The site on pyruvate ferredoxin oxidoreductase from Alphaproteobacteria posed a problem of mixed chemistry. Much of it was loop, with glycines and prolines set among charged, polar and aromatic side chains, and any polar group that a binder buried would need a partner to replace the water it lost.

The target sequence was: MAAKKAQDNKSPEEFEIRLSGSGGQGLQLSAKIFARAFSDEGKFVAQSQSYEPTSRGGLSRSDLVVGQGEPDYPLATKVDFMLILDQLAVKKKDTAIGDGALVIIDTRLVTDPPKGNFRVLALPLSDTAIGLGNPRVANIVALGAMVGEGNLCSLKVMETAIRQCVPKKFTDLNIAAFQEGLKLVSEKST

The starting minibinder, 65 residues long, was: MSKEKISKEELIKEIKAAREILKAEGYDADKEKILYGLQLNGIDEFWSEEELLEEIEEYLKEVAQ

Structure prediction before any mutation:
């Protein structure tokens, strides 16, 4: 069964997002942007973080539980949409990843992805950020890929959330990063 | 705003780390790129953008000597 079919069943009511990598990769910012976007669409969002991000390189992880009302915590115990931006965050047998989940990884920084009954989509997130002139926007390239492939929220709502959450001096760079992420997962007829 | 959660000593370490990340990827580590790296880590919840720029400029002057 193709991983895309598992995706079609998950979005209507409640799902969990996990953003993982290492310190300095901006995963707290990506979680803030997601939370703002889902809230602006009228959804309830609960966040947790397992490690304070620093540029000094430890594990960074942010979880979001998204739904129409306050989350039922037993209901949202498995990750439906996962980002991994650094091999440090990979567990070989990761039981937190739900069956049929979408797992997006960075091709340069994650060389041995998790294995299981879920779909792994390997994308050049960090290389795309480097091409934009700042390696530190890979987290927003990843946002574009996750929204585009997962159909997580409207593109306009996400762009608005990005503009409101990122520092004003860097708005154009982050919008470009989001658009490049969308392009990575777009199907082209030509 | 409470600076109790991130001391000036810790901020200087974060500025240094942000600069080193940029240099490792081959970029000029100017103050705007360093500022962005700090903001990615949420340091602007404890220090205003203006305060961060002042500390970054002070750091860059010191390392240029």
């Amino acid at each position: 069964m193709a991983a895309k079919k598992a995706q079609d069943n998950k979005s209507p009511e409640e799902f969990e997002i996990r953003l993982s990598g290492s310190g300095g990769q901006g995963l707290q910012l990506s979680a803030k942007i997601f939370a703002r976007a889902f809230s602006d669409e009228g959804k309830f969002v609960a966040q947790s973080q397992s490690y304070e991000p620093t540029s000094r390189g430890g594990l960074s992880r942010s979880d979001l539980v998204v739904g129409q009302g306050e989350p039922d915590y037993p209901l949202a115990t498995k990750v439906d949409f996962m980002l991994i931006l650094d091999q440090l965050a990979v567990k070989k047998k990761d039981t937190a990843i739900g069956d049929g989940a979408l797992v997006i990884i960075d091709t340069r920084l994650v060389t041995d992805p998790p294995k299981g009954n879920f779909r792994v989509l390997a994308l050049p997130l960090s290389d795309t950020a480097i091409g934009l002139g700042n390696p530190r926007v890979a987290n927003i390239v990843a946002l574009g890929a996750m929204v585009g492939e997962g159909n997580l929220c409207s593109l306009k709502v996400m762009e608005t959330a990005i503009r409101q959450c990122v520092p004003k001096k860097f708005t154009d760079l982050n919008i470009a990063a989001f658009q490049e992420g969308l392009k990575l997962v777009s199907e082209k007829s030509t | 705003m409470s600076k109790e959660k991130i001391s000036k000593e810790e901020l200087i370490k974060e500025i240094k780390a942000a600069r080193e990340i940029l240099k490792a990827e081959g970029y000029d580590a100017d103050k705007e790129k360093i500022l962005y790296g700090l903001q990615l880590n949420g340091i602007d919840e404890f220090w205003s953008e203006e305060e961060l720029l002042e500390e970054i400029e002070e750091y860059l002057k010191e390392v240029a000597q």

Every structure and outcome here came from computational prediction, and none from an experiment. Each design made one or two swaps in the reference, meaning the best binder so far. That was initially the starting sequence, which could not be placed on the target with confidence.

The first design swapped Glu14 to Phe in helix 1 and Glu49 to Met in helix 3, and predicted affinity fell. Both swaps traded an acid for a hydrophobic side chain, but neither binder had a reliable pose, so no contact explained the result.

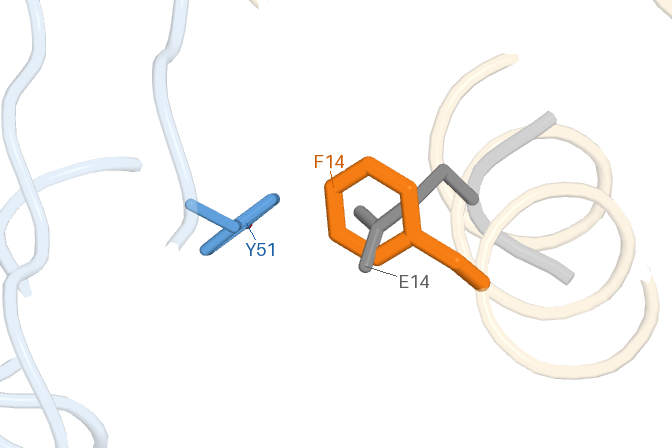
Glu14 to Phe is shown near target Tyr51, with the old binder laid onto the new pose, the old side chain gray, the new one orange and the target blue. Throughout, dashed lines are the polar contacts of just the one model drawn; a bond that most other predictions lack is treated as absent in the text.

With Gly42 swapped to Tyr, in the loop after helix 2, the binder was predicted to bind less strongly. Its placement remained uncertain and the cause unclear. The starting sequence stayed the reference.

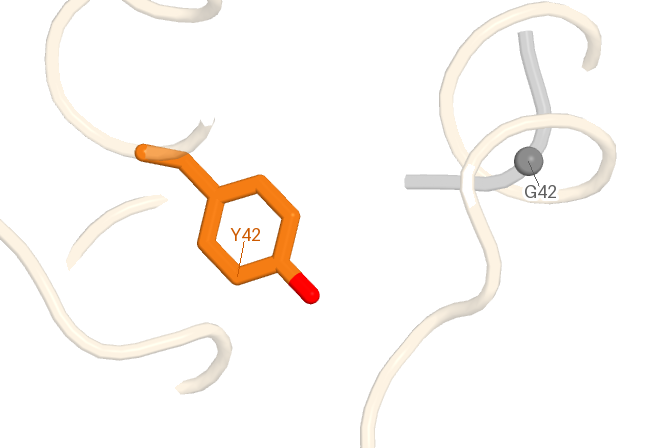
Gly42 to Tyr is shown with the old binder laid onto the new pose and no target residue near enough to draw.

Once Lys33 to Asp and Asn41 to Asp were made in helix 2, the modelled grip tightened, and this design became the reference. A credible pose emerged. Asp33 formed a salt bridge with target Lys169 and a backbone hydrogen bond to target Arg136, while Asp41 paired with target Arg56 and hydrogen-bonded to the backbone of target Gly24. The acids plausibly complemented these basic patches, though their contributions could not be separated.

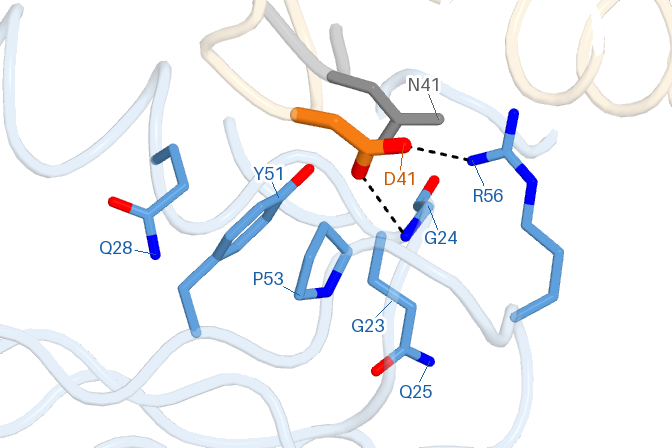
Asn41 to Asp is shown among target Gly24, Gln25, Gln28, Tyr51, Pro53 and Arg56.

For the design with Gly42 to Tyr and Asp44 to Tyr, computed affinity dropped below the reference. In this loop, Tyr42 rested against target Gln28, which glycine had only grazed, and elsewhere binder Glu14 gained contact with target Thr54. Position 44, however, exchanged its salt bridge with target Lys32 for a hydrogen bond. The lost charge pair may have mattered, but Tyr42 had also been unfavorable alone.

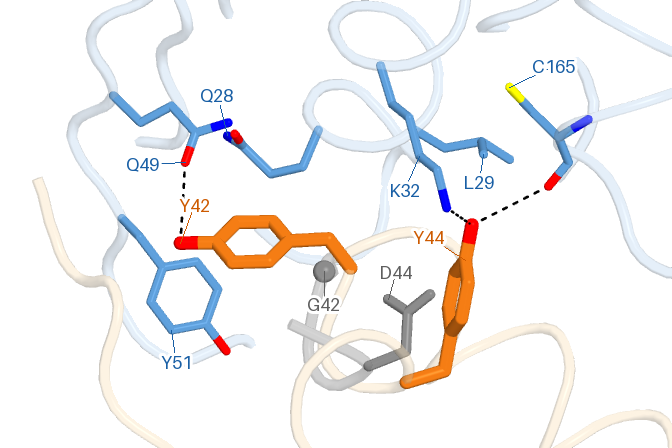
Gly42 to Tyr and Asp44 to Tyr are shown with target Gln28, Leu29, Lys32 and Gln49.

Swapping Glu25 to Asp in helix 1 gave a binder expected to bind less strongly. Glutamate had just reached target Pro135 and Arg136, whereas aspartate, one methylene shorter, kept no lasting contact. With the charge unchanged, reach was the likely issue.

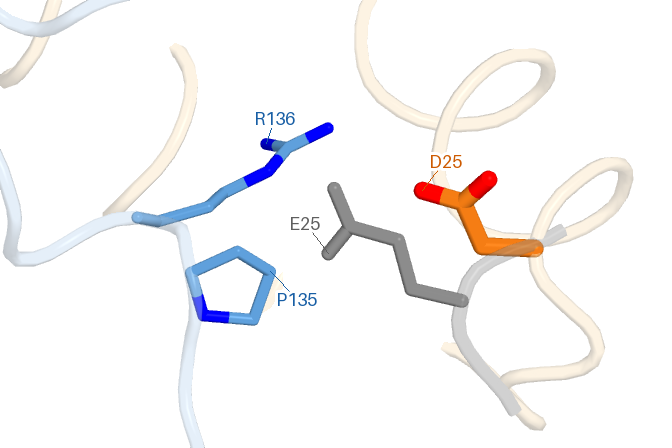
Glu25 to Asp is shown beside target Pro135 and Arg136.

After Asp33 to Tyr and Asp41 to Arg, the predicted grip was looser. Tyr33 lay against target Lys169 and Phe170 but could not keep the salt bridge to the lysine. Arg41 hydrogen-bonded to the backbone of target Pro53, giving up the bonds to target Gly24 and Arg56. Elsewhere, binder Glu25 gained a salt bridge with target Arg136, and binder Leu40 a backbone hydrogen bond with target Gly26. These gains apparently did not repay the loss of the acids.

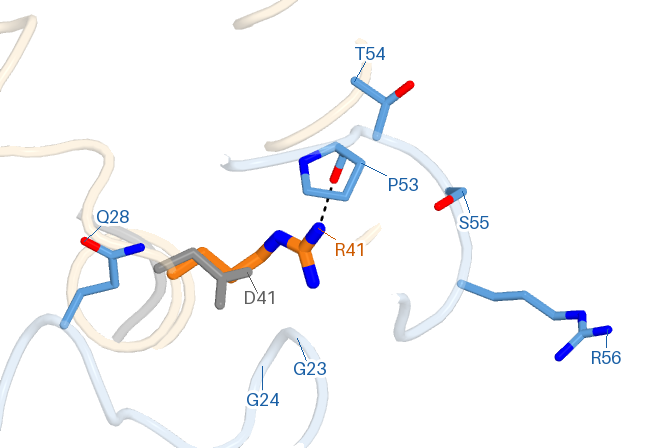
Asp41 to Arg is shown with target Gly24, Pro53, Thr54, Ser55 and Arg56.

For the Tyr27 to Arg design, predicted affinity rose, and the swap was carried forward. In the loop after helix 1, tyrosine had hydrogen-bonded to the backbone of target Gly133 and leaned on target Pro135, yet arginine held no consistent contact. Binder Glu45 gained a hydrogen bond to target Gln49, while binder Leu22 lost its packing against target Arg136. The local contacts did not explain the improvement.

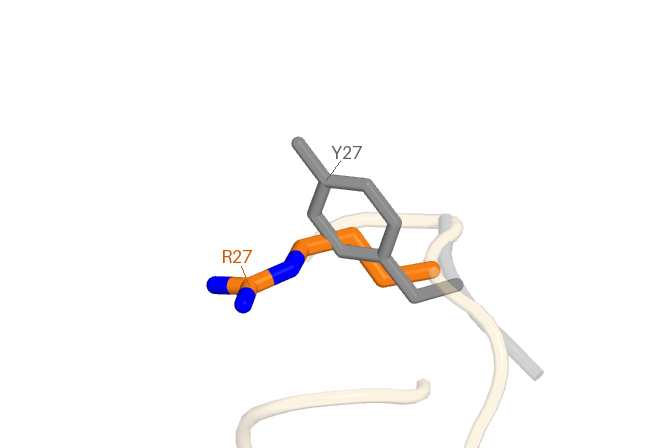
Tyr27 to Arg is shown with the old binder superimposed on the new pose and no target residue within drawing range.

With Leu40 swapped to Gln in helix 2, the binder was computed to bind less strongly. Leucine had packed against target Gly26 and Arg136, with a hydrogen bond between its backbone and that of the glycine. Glutamine still touched the glycine, but made its backbone bond with target Leu29 and added hydrogen bonds to target Asn139 and the Arg136 backbone. Those bonds may not have covered the cost of stripping water from an amide.

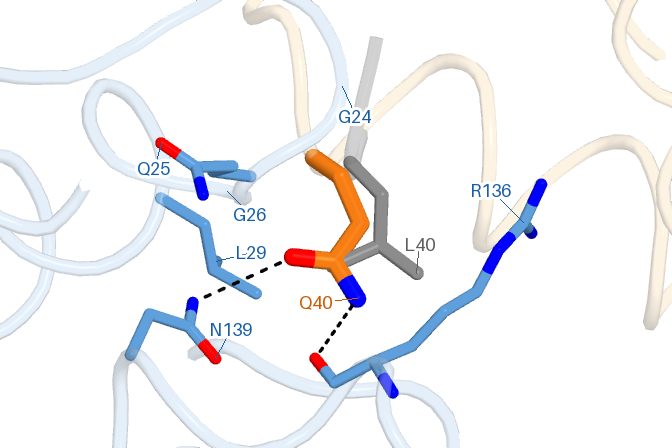
Leu40 to Gln is shown among target Gly26, Leu29, Arg136 and Asn139.

Once Asp33 to Lys and Glu45 to Asp were made, the modelled grip became far looser, and the binder could no longer be placed reliably. In the reference, Asp33 had paired with target Lys169, and Glu45 had packed and hydrogen-bonded with target Gln49. Repulsion between lysines was a plausible cause, although the shorter acid at loop position 45 could also have contributed.

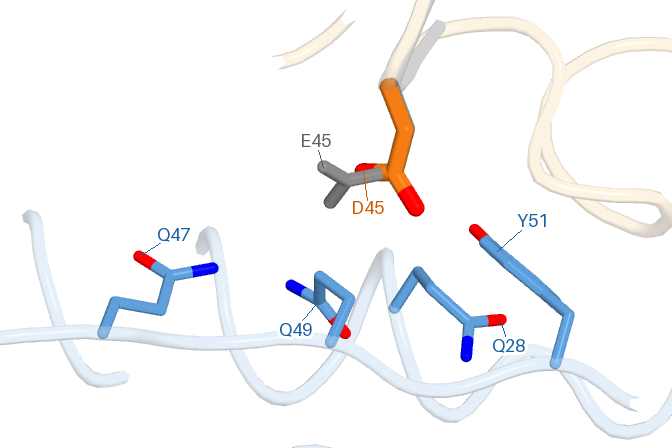
Glu45 to Asp is shown near target Gln28, Gln47, Gln49 and Tyr51, with the variant laid onto the earlier design's pose.

For Gln39 to His together with Leu40 to Phe, predicted affinity fell steeply. The pose again became uncertain, leaving no support for the hydrogen bond from position 39 to the backbone of target Cys165, or for the fit of position 40 against target Gly26 and Arg136. A phenyl ring may have been too bulky there, but the histidine could not be cleared of blame.

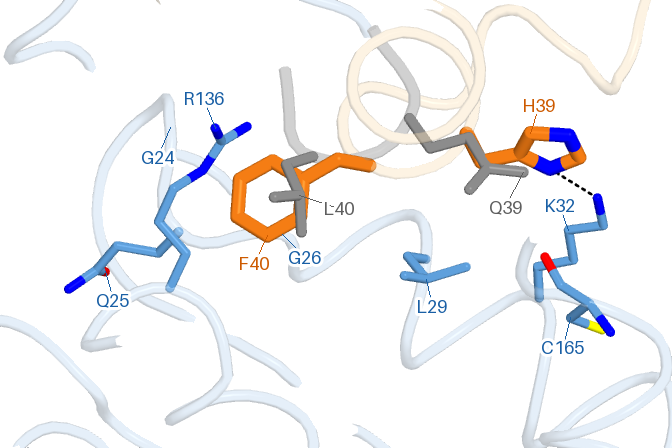
Leu40 to Phe and Gln39 to His are shown with target Gly26, Leu29, Lys32, Arg136 and Cys165.

Swapping Glu14 to Arg and Ile21 to Thr in helix 1 gave a binder predicted to bind more strongly, and both swaps entered the reference. Glu14 had only brushed target Arg56, whereas Arg14 hydrogen-bonded to the backbone of target Pro53 and lay against target Thr54. Position 21 had no persistent contact before or after, and binder Glu45 lost its hydrogen bond to target Gln49. A long donor reaching a loop carbonyl offered one explanation, but neither swap was tested alone.

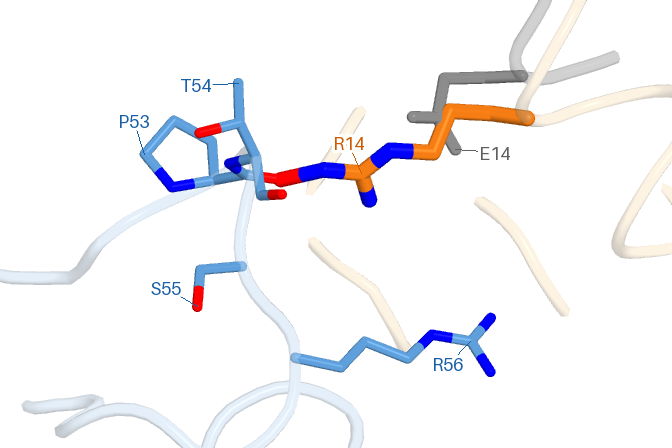
Glu14 to Arg is shown beside target Pro53, Thr54, Ser55 and Arg56.

After Asp28 to Asn and Leu40 to Ile, the computed grip loosened. The neutral amide at loop position 28 gave up a salt bridge with target Lys169. Isoleucine kept the backbone bond with target Gly26, but its packing moved from target Arg136 to Gly24. Binder Asp41 also lost a salt bridge it had acquired with target Arg136, and binder Phe46 came off target Tyr51. Either the missing charge or the altered branching could have been responsible.

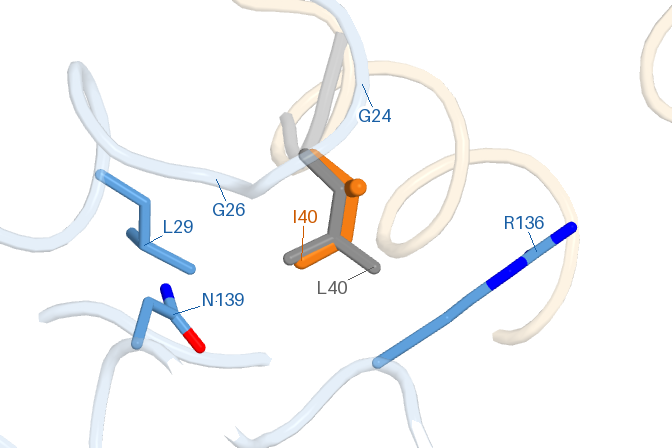
Leu40 to Ile is shown among target Gly24, Gly26, Leu29, Arg136 and Asn139.

For the design with the loop swaps Arg27 to Gln and Phe46 to Leu, modelled affinity declined. Position 27 lost only a glancing contact with target Asn134. Phe46 had rested on target Tyr51 and Pro53, and leucine held neither, suggesting that an aromatic face suited those rings better. The bridge from binder Asp41 to target Arg136 also disappeared, so the cause was not isolated.

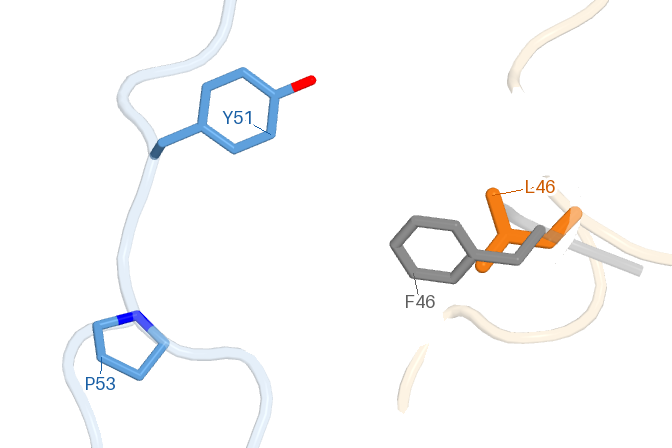
Phe46 to Leu is shown with target Tyr51 and Pro53.

With Asp30 swapped to Ser, in the loop before helix 2, the binder was expected to bind far less strongly. A salt bridge with target Lys169 dwindled to a marginal contact, and binder Phe46 lost its packing against target Tyr51. So large an effect from a single swap suggested that this charge pair helped to seat the whole binder.

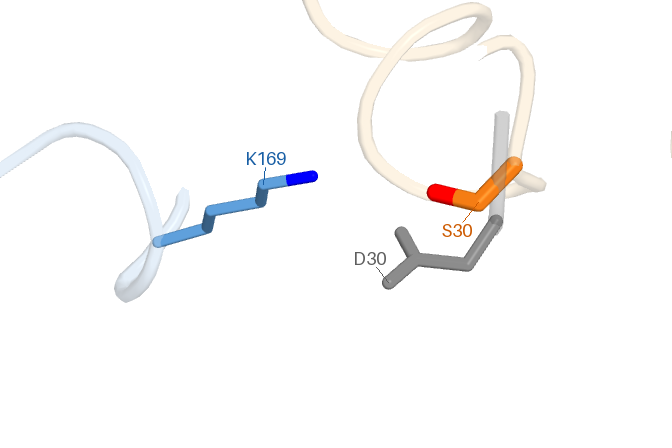
Asp30 to Ser is shown beside target Lys169.

Once Gly37 to Val was made in helix 2, the predicted grip tightened, and the design became the reference. Valine packed against target Arg136, which glycine had scarcely reached. Binder Glu25 gained a salt bridge with that arginine, and binder Arg27 settled against target Asn134, although this brought its positive charge near target Arg136. Binder Gln39 lost its hydrogen bond to target Cys165, and binder Asp41 its bridge to target Arg136. Added nonpolar surface against the arginine's long side chain probably helped to outweigh those costs.

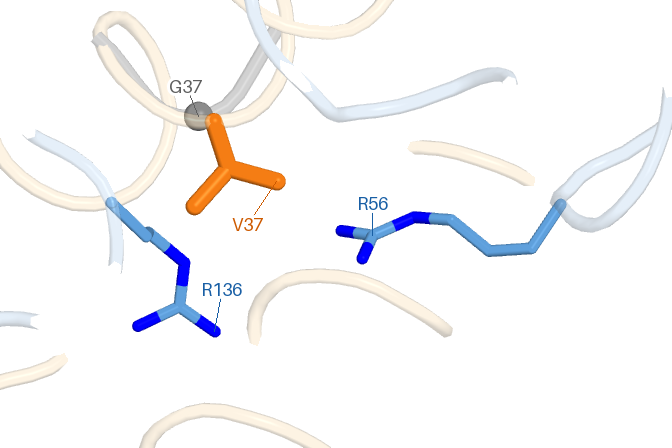
Gly37 to Val is shown with target Arg56 and Arg136.

For Leu22 to Tyr in helix 1 combined with Ile43 to Tyr in the loop after helix 2, computed affinity fell sharply. Tyr22 pressed against target Arg136, which leucine had only skimmed, while position 43 had no stable target contact in either form. Binder Arg27 lost its contacts with target Gly133 and Asn134, and binder Asp28 its salt bridge with target Lys169. The added bulk may have displaced the loop carrying these binder residues.

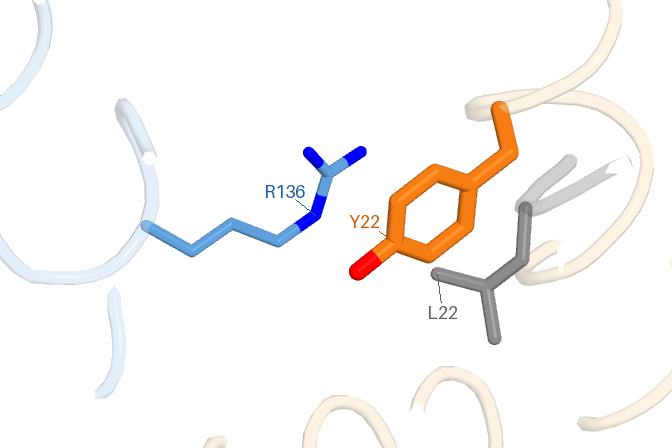
Leu22 to Tyr is shown next to target Arg136.

Swapping Phe46 to Tyr gave a binder predicted to bind about as strongly as the reference, which kept its phenylalanine. Either ring made only slight contact with target Tyr51 in this pose, so the hydroxyl seemed to have little to gain or disturb.

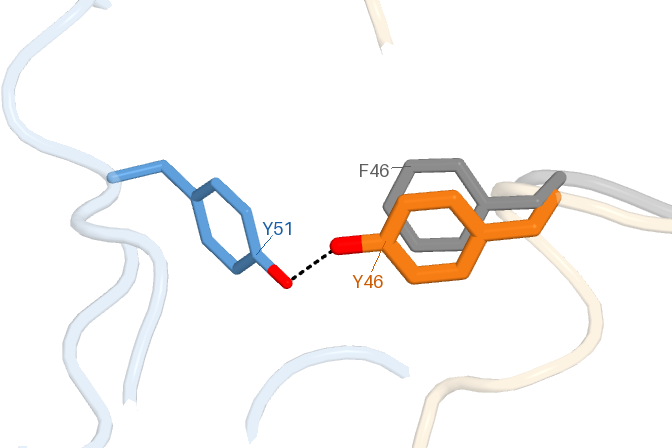
Phe46 to Tyr is shown near target Tyr51.

After Thr21 to Asp and Leu40 to Phe, the modelled grip was far looser. Position 21 lost a faint contact with target Arg136. Phe40 spread across target Gly24, Gln25, Gly26 and Arg136, but lacked leucine's backbone hydrogen bond. The pose shifted, taking binder Glu32 off target Pro167 and Lys168, and binder Val37 off target Arg136. This again suggested that the ring was too large, although Asp21 may have shared the blame.

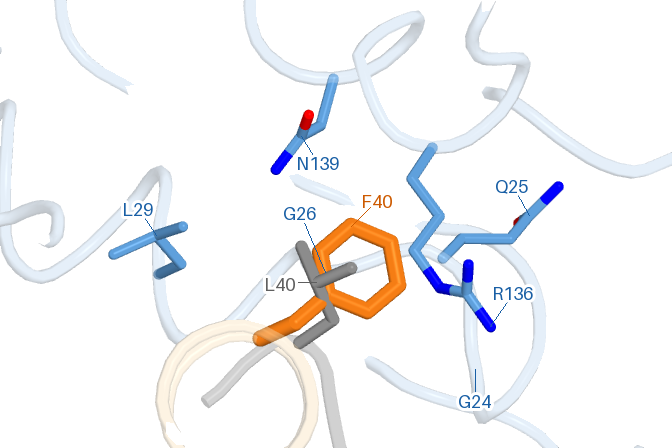
Leu40 to Phe is shown among target Gly24, Gln25, Gly26, Leu29, Arg136 and Asn139.

The best design overall carried Glu14 to Arg, Ile21 to Thr, Tyr27 to Arg, Lys33 to Asp, Gly37 to Val and Asn41 to Asp. It was predicted to bind far better than the start, with a confidently modelled interface.

Its sequence was: MSKEKISKEELIKRIKAARETLKAEGRDADKEDILYVLQLDGIDEFWSEEELLEEIEEYLKEVAQ

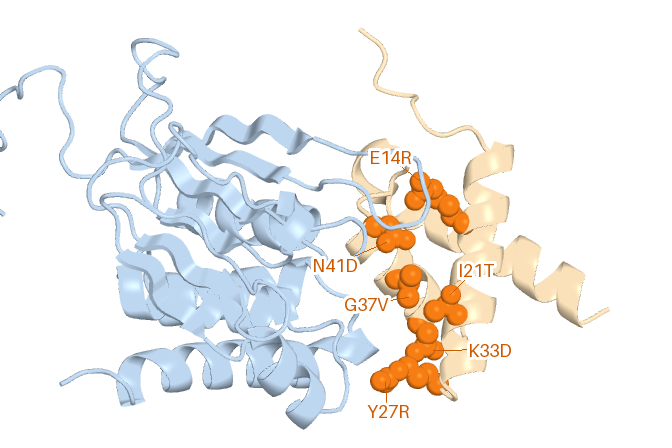
The whole final complex is shown with the target pale blue, the binder pale orange and the side chains that differ from the start as orange spheres.

The predictions favored a binder that met the target's basic residues with acids on helix 2 and its flanking loops. Binder Asp28 and Asp33 paired with target Lys169, and Asp30, which had done so earlier, was very costly to replace with serine. Binder Asp41 met target Arg56, and binder Asp44 met target Lys32. From helix 1, Glu25 appeared to need its full length to reach target Arg136. Positive charge had a place too, with binder Arg14 bonding to the backbone of target Pro53 and Thr54, and binder Arg27 to that of target Gly133.

Between the charges, the predictions favored closely fitted packing. Leucine at binder position 40 lay against target Gly26 and Arg136 while keeping its backbone hydrogen bond, and valine at 37 supported the same arginine. Binder Glu32, Leu35, Tyr36 and Gln39 surrounded target Pro167, and binder Glu45 engaged target Gln49, though none of these was tested alone. Binder position 46 accepted either phenylalanine or tyrosine. The swaps to avoid were those that removed or reversed the interface acids, shortened Glu25, or put glutamine at 40 or tyrosine at 42. On the weaker evidence of paired swaps, the predictions also disfavored phenylalanine or isoleucine at 40, and tyrosines at 22 and 43.